Target: histidine kinase, from Acetobacteraceae (possibly one domain of it): MPPTPQTKDQTTPDTADVAGIRAHLHDIRGLLSPAMMQADILSAHPDARVRAGAEAIIKAIEATVGRMDQIRRTCLPARRKDE

Starting binder, a nanobody numbered straight along the chain: QVQLQESGGGLVQAGGSLRLSCAASGGTSSIRAMAWFRQAPGKAREFAAGIGVKSGVTDYEDSVKGRFTISRDNAKNTMYLQMNSLKPEDTAVYYCAARTGYNLGGYIDPSDYDYWGKGTQVTVSS

Computed backbone of the complex, before any changes:
Amino acid sequence: MPPTPQTKDQTTPDTADVAGIRAHLHDIRGLLSPAMMQADILSAHPDARVRAGAEAIIKAIEATVGRMDQIRRTCLPARRKDE
Amino acid sequence: QVQLQESGGGLVQAGGSLRLSCAASGGTSSIRAMAWFRQAPGKAREFAAGIGVKSGVTDYEDSVKGRFTISRDNAKNTMYLQMNSLKPEDTAVYYCAARTGYNLGGYIDPSDYDYWGKGTQVTVSS
């Protein structure tokens, strides 16, 4: 008696799931953008402690975006055109 | 206006190394990210490596990861690409790019970059 298949395909997300994940990644970048703008302004502050804090925030945000880009590259296929 | 000038390209045998430099001049205080892109004959321009100017955060195209290292000397406004274990597939014109403003799309999209160098040829013979 063959087993009933119940495994979901974890290696090939469907088109709707991919579009949803891409939209969330885009929206997260939009949420981070005002924080980056403020940190960039503060990175020119005359107080060195304020500058150091601002630079740490910039680094954290850019590292976060890098991880989001890793998710996109690992979990979402590159768009391909049939030739 | 920011101006970018690449140097360090040339001909090298497979397995060899090259170090590219990109010197930035002009209004460089506005630069927030820099990157190297490359274009092989008959192919689309592709991202190779990028770096955040204030953060030092780096990213690499998978095909160069572990072989290429991007770095920046803030005092000289100069970005470098150390290219080791070169392969014939690395043959391309390498372009330095810089972007200003607030854009959190990562480093990989060439349309995000405001300033471009003229490119330097890298040729890897087998």
């Amino acid at each position: 008696m063959p087993p009933t298949p119940q495994t979901k395909d974890q290696t090939t997300p469907d088109t709707a799931d991919v579009a949803g994940i891409r939209a969330h990644l885009h929206d997260i970048r939009g949420l981070l953008s005002p924080a980056m703008m403020q940190a960039d302004i503060l990175s020119a502050h005359p107080d060195a402690r304020v500058r150091a804090g601002a630079e740490a925030i910039i680094k954290a945000i850019e590292a976060t975006v890098g991880r989001m880009d890793q998710i996109r590259r690992t979990c979402l296929p590159a768009r391909r055109k049939d030739e | 206006q920011v101006q970018l000038q690449e140097s360090g390209g040339g001909l090298v045998q497979a397995g060899g190394s090259l170090r590219l430099s990109c010197a930035a001049s002009g209004g460089t205080s506005s630069i927030r990210a820099m990157a190297w892109f490359r274009q092989a004959p008959g192919k689309a321009r592709e991202f190779a490596a990028g770096i955040g100017v204030k953060s030092g955060v780096t990213d690499y195209e998978d095909s160069v990861k572990g072989r290429f290292t991007i770095s920046r000397d803030n005092a000289k406004n100069t970005m470098y690409l150390q290219m080791n274990s070169l392969k014939p597939e690395d043959t391309a014109v390498y372009y330095c790019a810089a972007r200003t403003g607030y854009n959190l799309g990562g480093y990989i999209d060439p349309s995000d970059y405001d300033y471009w160098g003229k490119g330097t040829q890298v040729t890897v013979s087998s």

The structures and effects described here were computed with a prediction model, not measured, and real binding may differ.

## Round 1: Ile108 to arginine

The first mutation was arginine in place of Ile108, in the binder's CDR3 loop. The isoleucine only brushed the target's Asp69, Arg72 and Arg73, a strongly charged patch that offers little to a greasy side chain.

The grip of the Arg108 variant on the target was predicted to tighten by a large margin, so it became the baseline. Arg108 lay along the target's Arg73, despite the matching charge. Nearby, the binder's Tyr102 packed on Glu62 and Tyr107 hydrogen-bonded to it, while Asp59 lost its salt bridge with Arg73. A long, polar side chain probably suits this patch better than isoleucine, though the contacts explain the gain only in part.

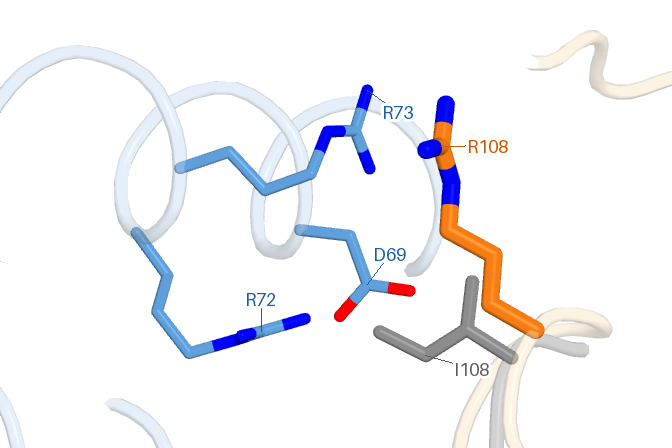
Arginine in place of the binder's Ile108 (old side chain gray, new one orange), with the target's Asp69, Arg72 and Arg73 in blue. Each close-up shows one of several predicted models, with close polar atoms joined by dashes; the text counts only contacts that most of the models share.

## Round 2: Ser55 and Tyr102 to proline

Two mutations came together: proline in place of Ser55 in CDR2, and proline in place of Tyr102 in CDR3. Ser55 packed against the target's Ile58, Lys59 and Glu62 and hydrogen-bonded to Glu62. Tyr102 covered Met36, Asp40, Ile58 and Glu62.

Applied to this binder, the pair was predicted to be strongly detrimental to binding the target, and the baseline stayed. The model could not place the variant reliably, so there are no new contacts to read. Proline cannot replace tyrosine's broad aromatic surface, which may be part of the reason, but the two changes can't be separated here.

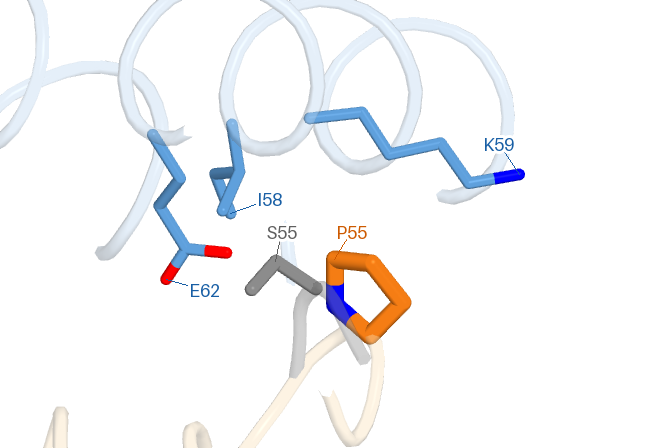
Proline in place of the binder's Ser55, with the target's Ile58, Lys59 and Glu62.

## Round 3: Tyr107 to leucine

Next came leucine in place of Tyr107, also in CDR3. The tyrosine's one notable contact was a hydrogen bond to the target's Glu62.

Adding Leu107 to the binder should make binding much weaker, according to the prediction, and the baseline was kept. Leu107 held no lasting contact with the target. Tyr102 shifted too, gaining Met37 and a hydrogen bond to Asp40 but losing Ile58, and Ser55 no longer packed on Glu62. Leucine is greasy but has no aromatic ring, and that loss may matter at this position.

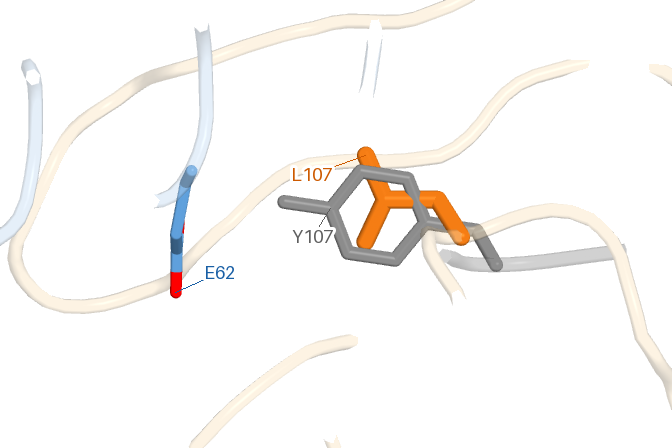
Leucine in place of the binder's Tyr107, with the target's Glu62.

## Round 4: Val57 and Tyr102 to serine

This round put serine in place of both Val57 and Tyr102. Val57, in CDR2, packed on the target's Glu62 and Ala63. Tyr102 was still spread over Met36, Asp40, Ile58 and Glu62.

The double variant behaved as a badly compromised binder in the prediction, and the baseline was unchanged. Again no trustworthy placement emerged. Serine is small and polar, so both positions would lose packing surface, a likely cause, though the round can't say which loss cost more.

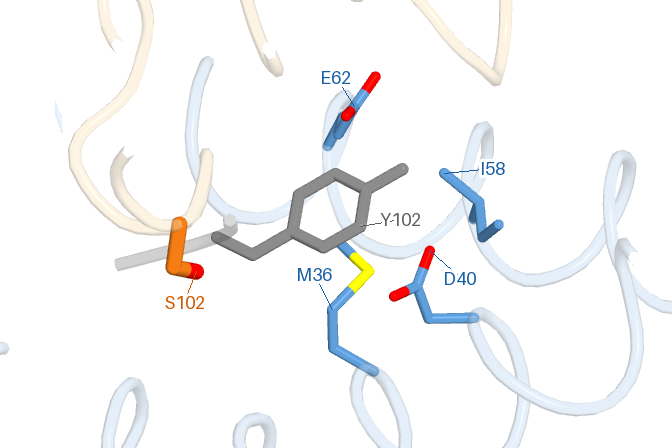
Serine in place of the binder's Tyr102, with the target's Met36, Asp40, Ile58 and Glu62.

## Round 5: Tyr107 to valine, Arg108 to serine

Here valine took the place of Tyr107 and serine the place of Arg108. In the baseline, Tyr107 hydrogen-bonded to the target's Glu62 and Arg108 lay against Arg73.

Grafting both mutations onto the baseline was predicted to loosen its grip on the target severely, so neither was kept. Val107 merely grazed Asp69. Ser108 did form hydrogen bonds, to Asp69 and Arg72, and the binder's Asp59 regained its salt bridge with Arg73, but Tyr102 let go of Ile58 and Glu62. The new polar contacts apparently did not make up for what was lost, and the blame can't be divided between the two changes.

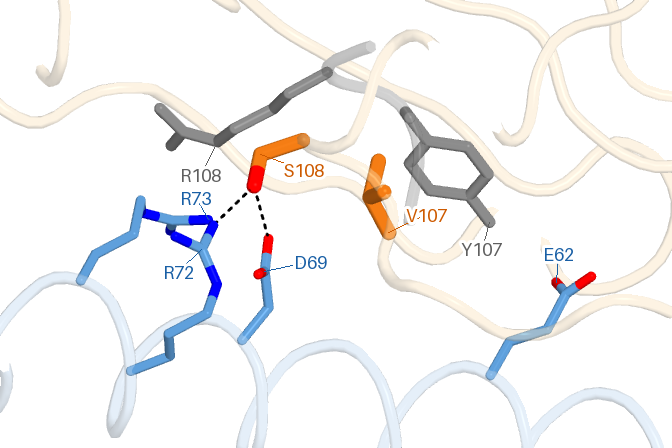
Serine in place of the binder's Arg108 and valine in place of Tyr107, with the target's Glu62, Asp69, Arg72 and Arg73.

## Round 6: Ser55 to arginine

Ser55 was then changed alone, to arginine. The serine nestled against the target's Ile58, Lys59 and Glu62, with a hydrogen bond to Glu62.

The grip of the Arg55 variant on the target was predicted to loosen greatly, and the baseline stood. No dependable pose came out, so what Arg55 would touch is unknown. The likeliest reason is size: arginine is far bulkier than serine, in a spot where the serine sat close to three target residues.

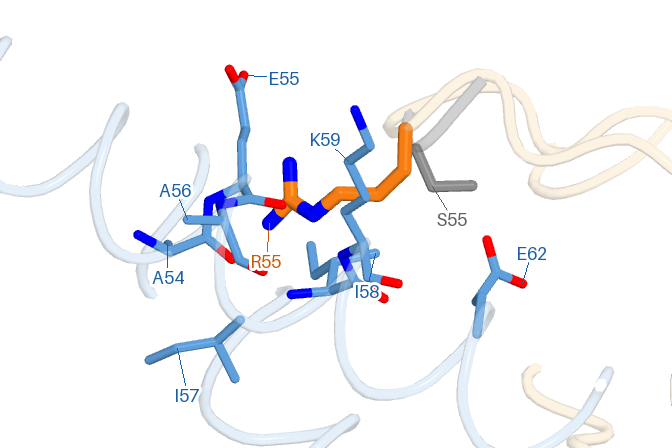
Arginine in place of the binder's Ser55, laid onto the earlier design's pose, with target residues Ala54 to Lys59 and Glu62.

## Round 7: Arg32 to glycine

Glycine in place of Arg32 tested the one CDR1 residue with a strong contact. Arg32 packed against the target's Asp40 and formed a salt bridge with it.

Applied to this binder, the mutation was predicted to be highly detrimental to binding the target, and it was dropped. Gly32 kept no steady contact. Glycine has no side chain, so the positive charge facing Asp40 disappeared, which probably accounts for much of the loss.

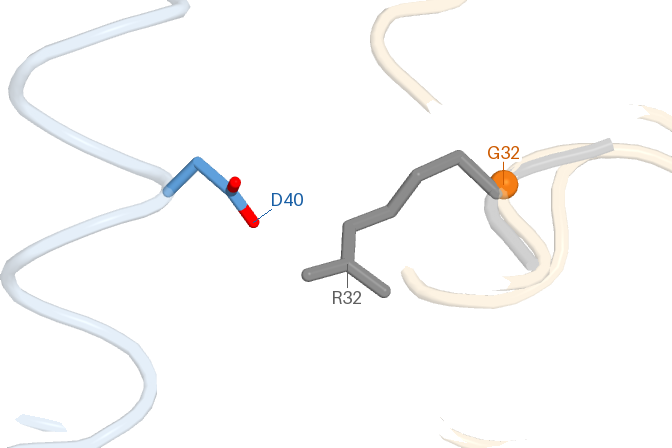
Glycine in place of the binder's Arg32, with the target's Asp40.

## Round 8: Asp59 to arginine, Tyr107 to proline

This pair put arginine in place of Asp59 in CDR2 and proline in place of Tyr107. Asp59 made only light contact with the target's Arg73, while Tyr107 held its hydrogen bond to Glu62.

Adding the two together should make binding much weaker, the model predicted, and the baseline remained. Arg59 skimmed Glu62, Ala63 and Gly66, and Pro107 touched Val65 only lightly. The binder's Asp62 picked up a salt bridge with Arg73, but Tyr102 lost Ile58 and Glu62. Proline lacks tyrosine's aromatic ring, one plausible factor, but the share owed to Arg59 is unknown.

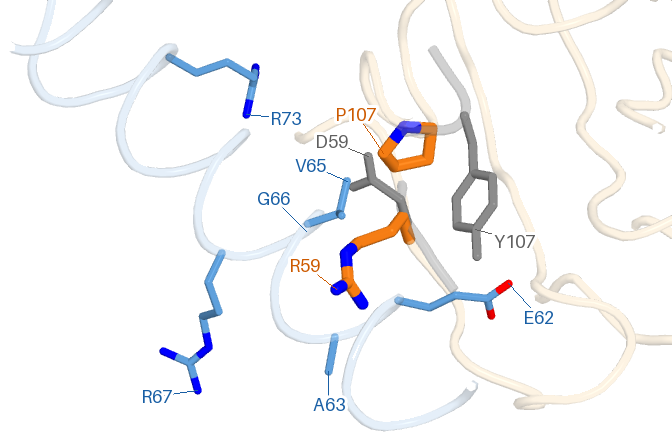
Arginine in place of the binder's Asp59 and proline in place of Tyr107, with the target's Glu62, Ala63, Val65, Gly66, Arg67 and Arg73.

## Round 9: Lys54 to glycine

Glycine now replaced Lys54, in CDR2. The lysine formed a salt bridge with the target's Asp40, the same residue Arg32 holds, and a hydrogen bond to Ser43.

The Gly54 variant behaved as a severely compromised binder in the prediction, so Lys54 stayed. Gly54 had no steady contact, and neighbouring Ser55 stopped packing on Ile58 and Glu62. Losing the positive charge opposite Asp40 is the probable cause.

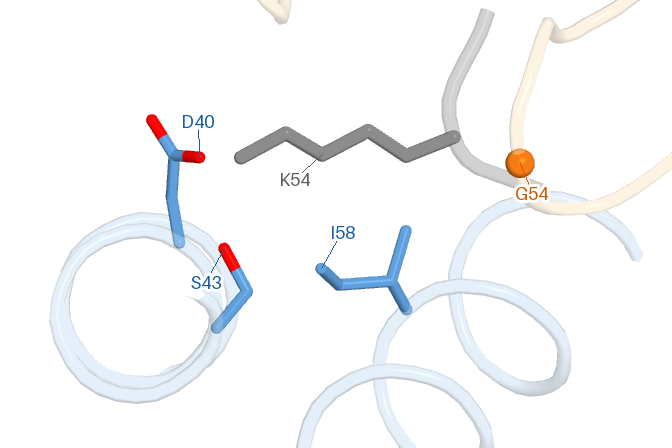
Glycine in place of the binder's Lys54, with the target's Asp40, Ser43 and Ile58.

## Round 10: Gly105 to serine, Tyr107 to phenylalanine

Two CDR3 mutations arrived together: serine in place of Gly105 and phenylalanine in place of Tyr107. Gly105 just reached the target's Arg29, and Tyr107 hydrogen-bonded to Glu62.

Grafting the pair onto the baseline was predicted to improve its grip on the target clearly, and both were carried forward. Ser105 lightly touched Arg29, Val65 and Asp69. Phe107 stayed near Glu62 but, without a hydroxyl, lost the hydrogen bond. That bond therefore seems dispensable. Phenylalanine does keep the aromatic ring, but these faint contacts don't really explain the gain or show which mutation earned it.

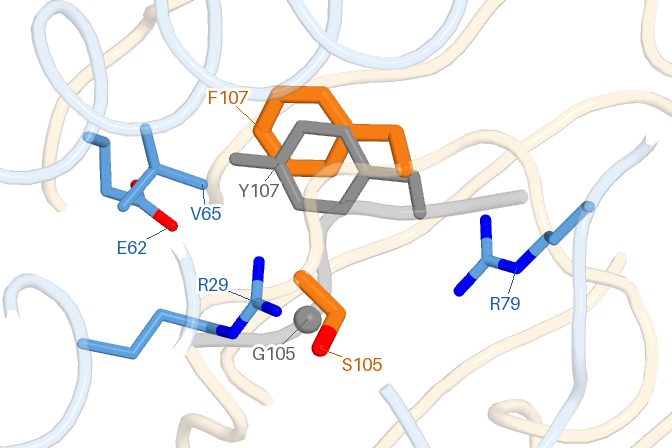
Serine in place of the binder's Gly105 and phenylalanine in place of Tyr107, with the target's Arg29, Glu62, Val65 and Arg79.

## Round 11: Val57 to arginine

Arginine in place of Val57 was tried on the new baseline, where the valine packed on the target's Lys59, Glu62 and Ala63.

The grip of the Arg57 variant was predicted to loosen sharply, and Val57 was retained. Arg57 still lay on Glu62 and Ala63 but no longer on Lys59. Ser55 lost its packing on Ile58 and Glu62, and Tyr102 its packing on Glu62. A long, charged side chain is probably a poor substitute for a compact, greasy one here.

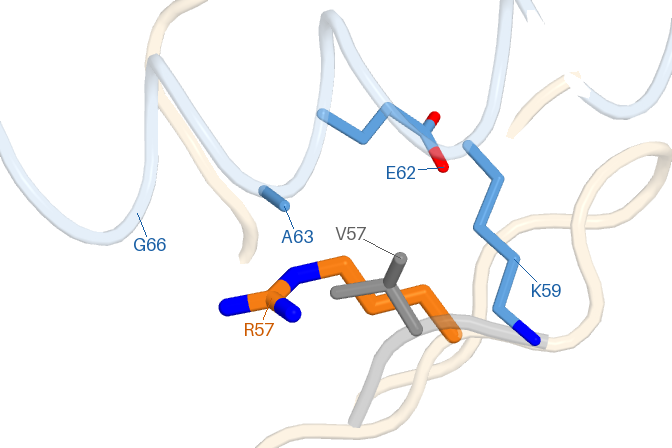
Arginine in place of the binder's Val57, with the target's Lys59, Glu62, Ala63 and Gly66.

## Round 12: Ser55 and Val57 to aspartate

Aspartate then replaced both Ser55 and Val57. Between them, the originals covered the target's Ile58, Lys59, Glu62 and Ala63, and Ser55 hydrogen-bonded to Glu62.

Applied to this binder, the double mutation was predicted to be very detrimental to binding the target, and the baseline held. The model gave no reliable pose. Two new negative charges close to Glu62 would be expected to repel it, though their separate effects are unknown.

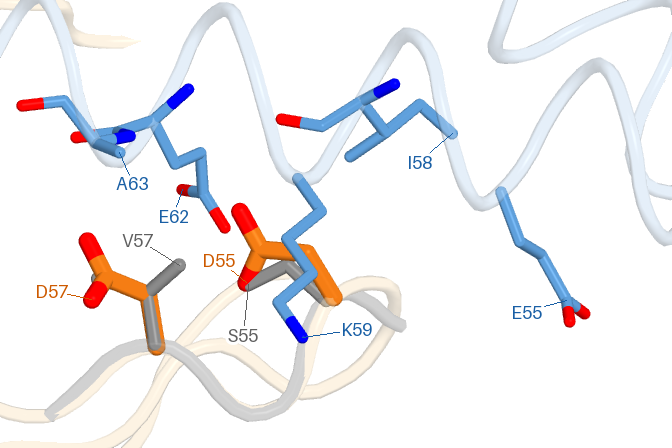
Aspartate in place of the binder's Ser55 and Val57, laid onto the earlier design's pose, with the target's Glu55, Ile58, Lys59, Glu62 and Ala63.

## Round 13: Val57 to proline

Proline in place of Val57 kept the position greasy. The question was whether it could cover Lys59, Glu62 and Ala63 on the target as the valine did.

Adding Pro57 to the binder should make binding far weaker, by the model's prediction, and it was not kept. Pro57 packed on Glu62 alone, and Ser55 lost its own packing there. Proline's rigid ring may have disturbed the loop.

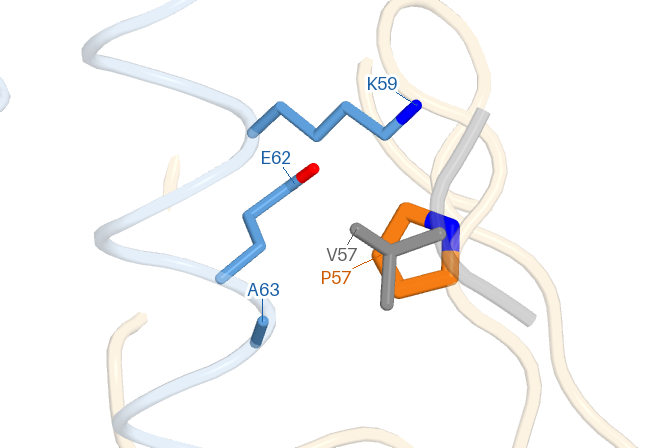
Proline in place of the binder's Val57, with the target's Lys59, Glu62 and Ala63.

## Round 14: Gly52 to phenylalanine, Arg108 to lysine

This round combined phenylalanine in place of Gly52, in CDR2, with lysine in place of Arg108. Gly52 barely met the target's Glu62. Arg108 now had a salt bridge with Asp69 as well as its packing on Arg73.

The variant behaved as a greatly weakened binder in the prediction, and the baseline stayed. The whole binder shifted on the target. Phe52 packed on Glu62 and Val65, and Lys54 found a salt bridge with Glu55, but Lys108 ended up near the like-charged Arg72, without the link to Asp69. Phenylalanine's bulk may have forced the shift, though the pairing leaves that open.

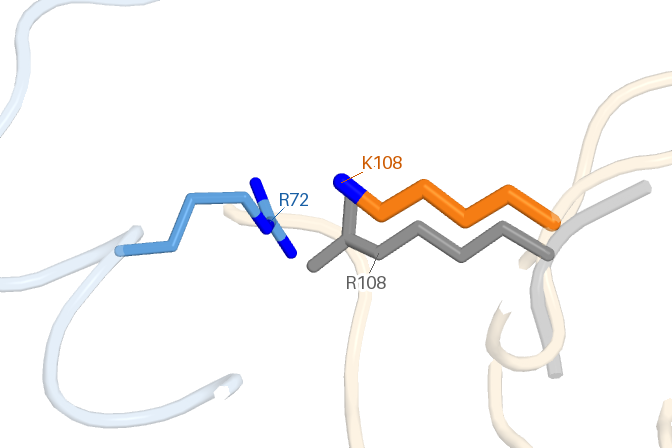
Lysine in place of the binder's Arg108, with the old binder laid onto the new pose and the target's Arg72.

## Round 15: Leu104 to threonine

Threonine replaced Leu104, the CDR3 residue set among the target's Arg29, Leu32, Ser33, Met36 and Val65.

Grafting Thr104 onto the baseline was predicted to loosen its grip on the target, a clear loss but a smaller one than most, and Leu104 was kept. Thr104 hydrogen-bonded to Arg29 and still packed on most of the same residues, but not on Met36. Threonine is smaller and more polar than leucine, so it probably fills this greasy site less well.

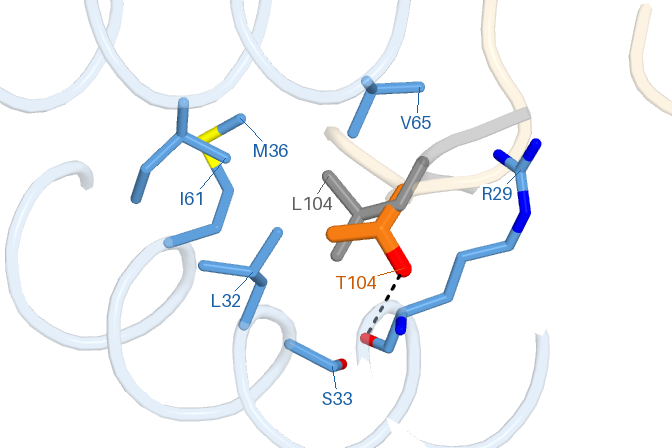
Threonine in place of the binder's Leu104, with the target's Arg29, Leu32, Ser33, Met36, Ile61 and Val65.

## Round 16: Arg108 to aspartate

Last came aspartate in place of Arg108, reversing the charge that paired with the target's Asp69 beside Arg73.

The grip of the Asp108 variant was predicted to loosen drastically, so Arg108 stayed. Asp108 formed salt bridges with Arg72 and Arg73, and the binder's Asp59 joined in with Arg73. On paper that looks favorable, but Asp108 also sat close to the like-charged Asp69. That repulsion may contribute, but the contacts alone don't account for so large a drop.

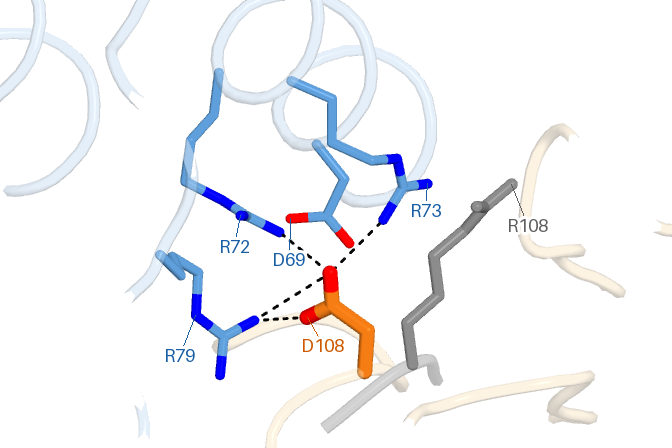
Aspartate in place of the binder's Arg108, with the target's Asp69, Arg72, Arg73 and Arg79.

## The final design

The best design overall was the round 10 variant, with Arg108, Ser105 and Phe107 together. It was predicted to bind far better than the starting nanobody, with moderate confidence in the interface.

Final binder: QVQLQESGGGLVQAGGSLRLSCAASGGTSSIRAMAWFRQAPGKAREFAAGIGVKSGVTDYEDSVKGRFTISRDNAKNTMYLQMNSLKPEDTAVYYCAARTGYNLSGFRDPSDYDYWGKGTQVTVSS

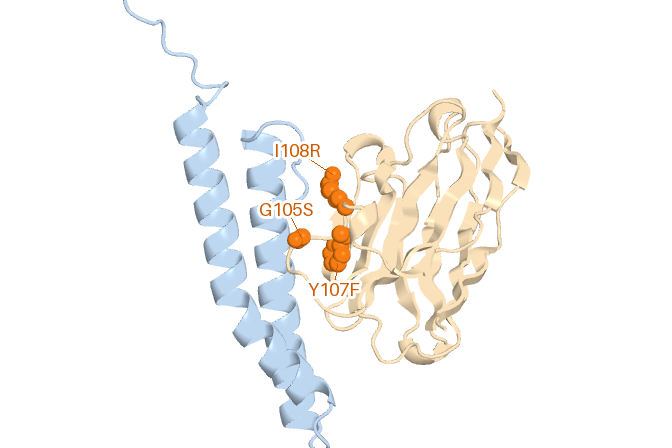
The whole final complex, target pale blue and binder pale orange, with the side chains that differ from the start as orange spheres.

## What this target wants from a binder

The predictions favor positive charge facing the target's Asp40: Arg32 and Lys54 both reach it, and glycine at either position was costly. They favor a small serine at 55, beside Ile58, Lys59 and Glu62. Arginine failed there alone, while proline and aspartate failed only in company. Position 57 wants compact, greasy valine: arginine and proline each failed alone, and serine and aspartate in pairs.

In CDR3, Leu104 suits the greasy site around Leu32, Met36 and Val65. Tyr102 offers broad aromatic cover over Met36, Asp40, Ile58 and Glu62, but it was only ever changed alongside another residue. Position 107 seems to prefer an aromatic ring, with phenylalanine doing well next to Ser105, and leucine failing alone. At 108, arginine beat isoleucine and aspartate in direct comparisons; serine and lysine lost in pairs, so the case against them is weaker.

The thing to avoid is trading a well-packed side chain for new polar contacts. Several losing variants gained hydrogen bonds or salt bridges and were still predicted to bind worse.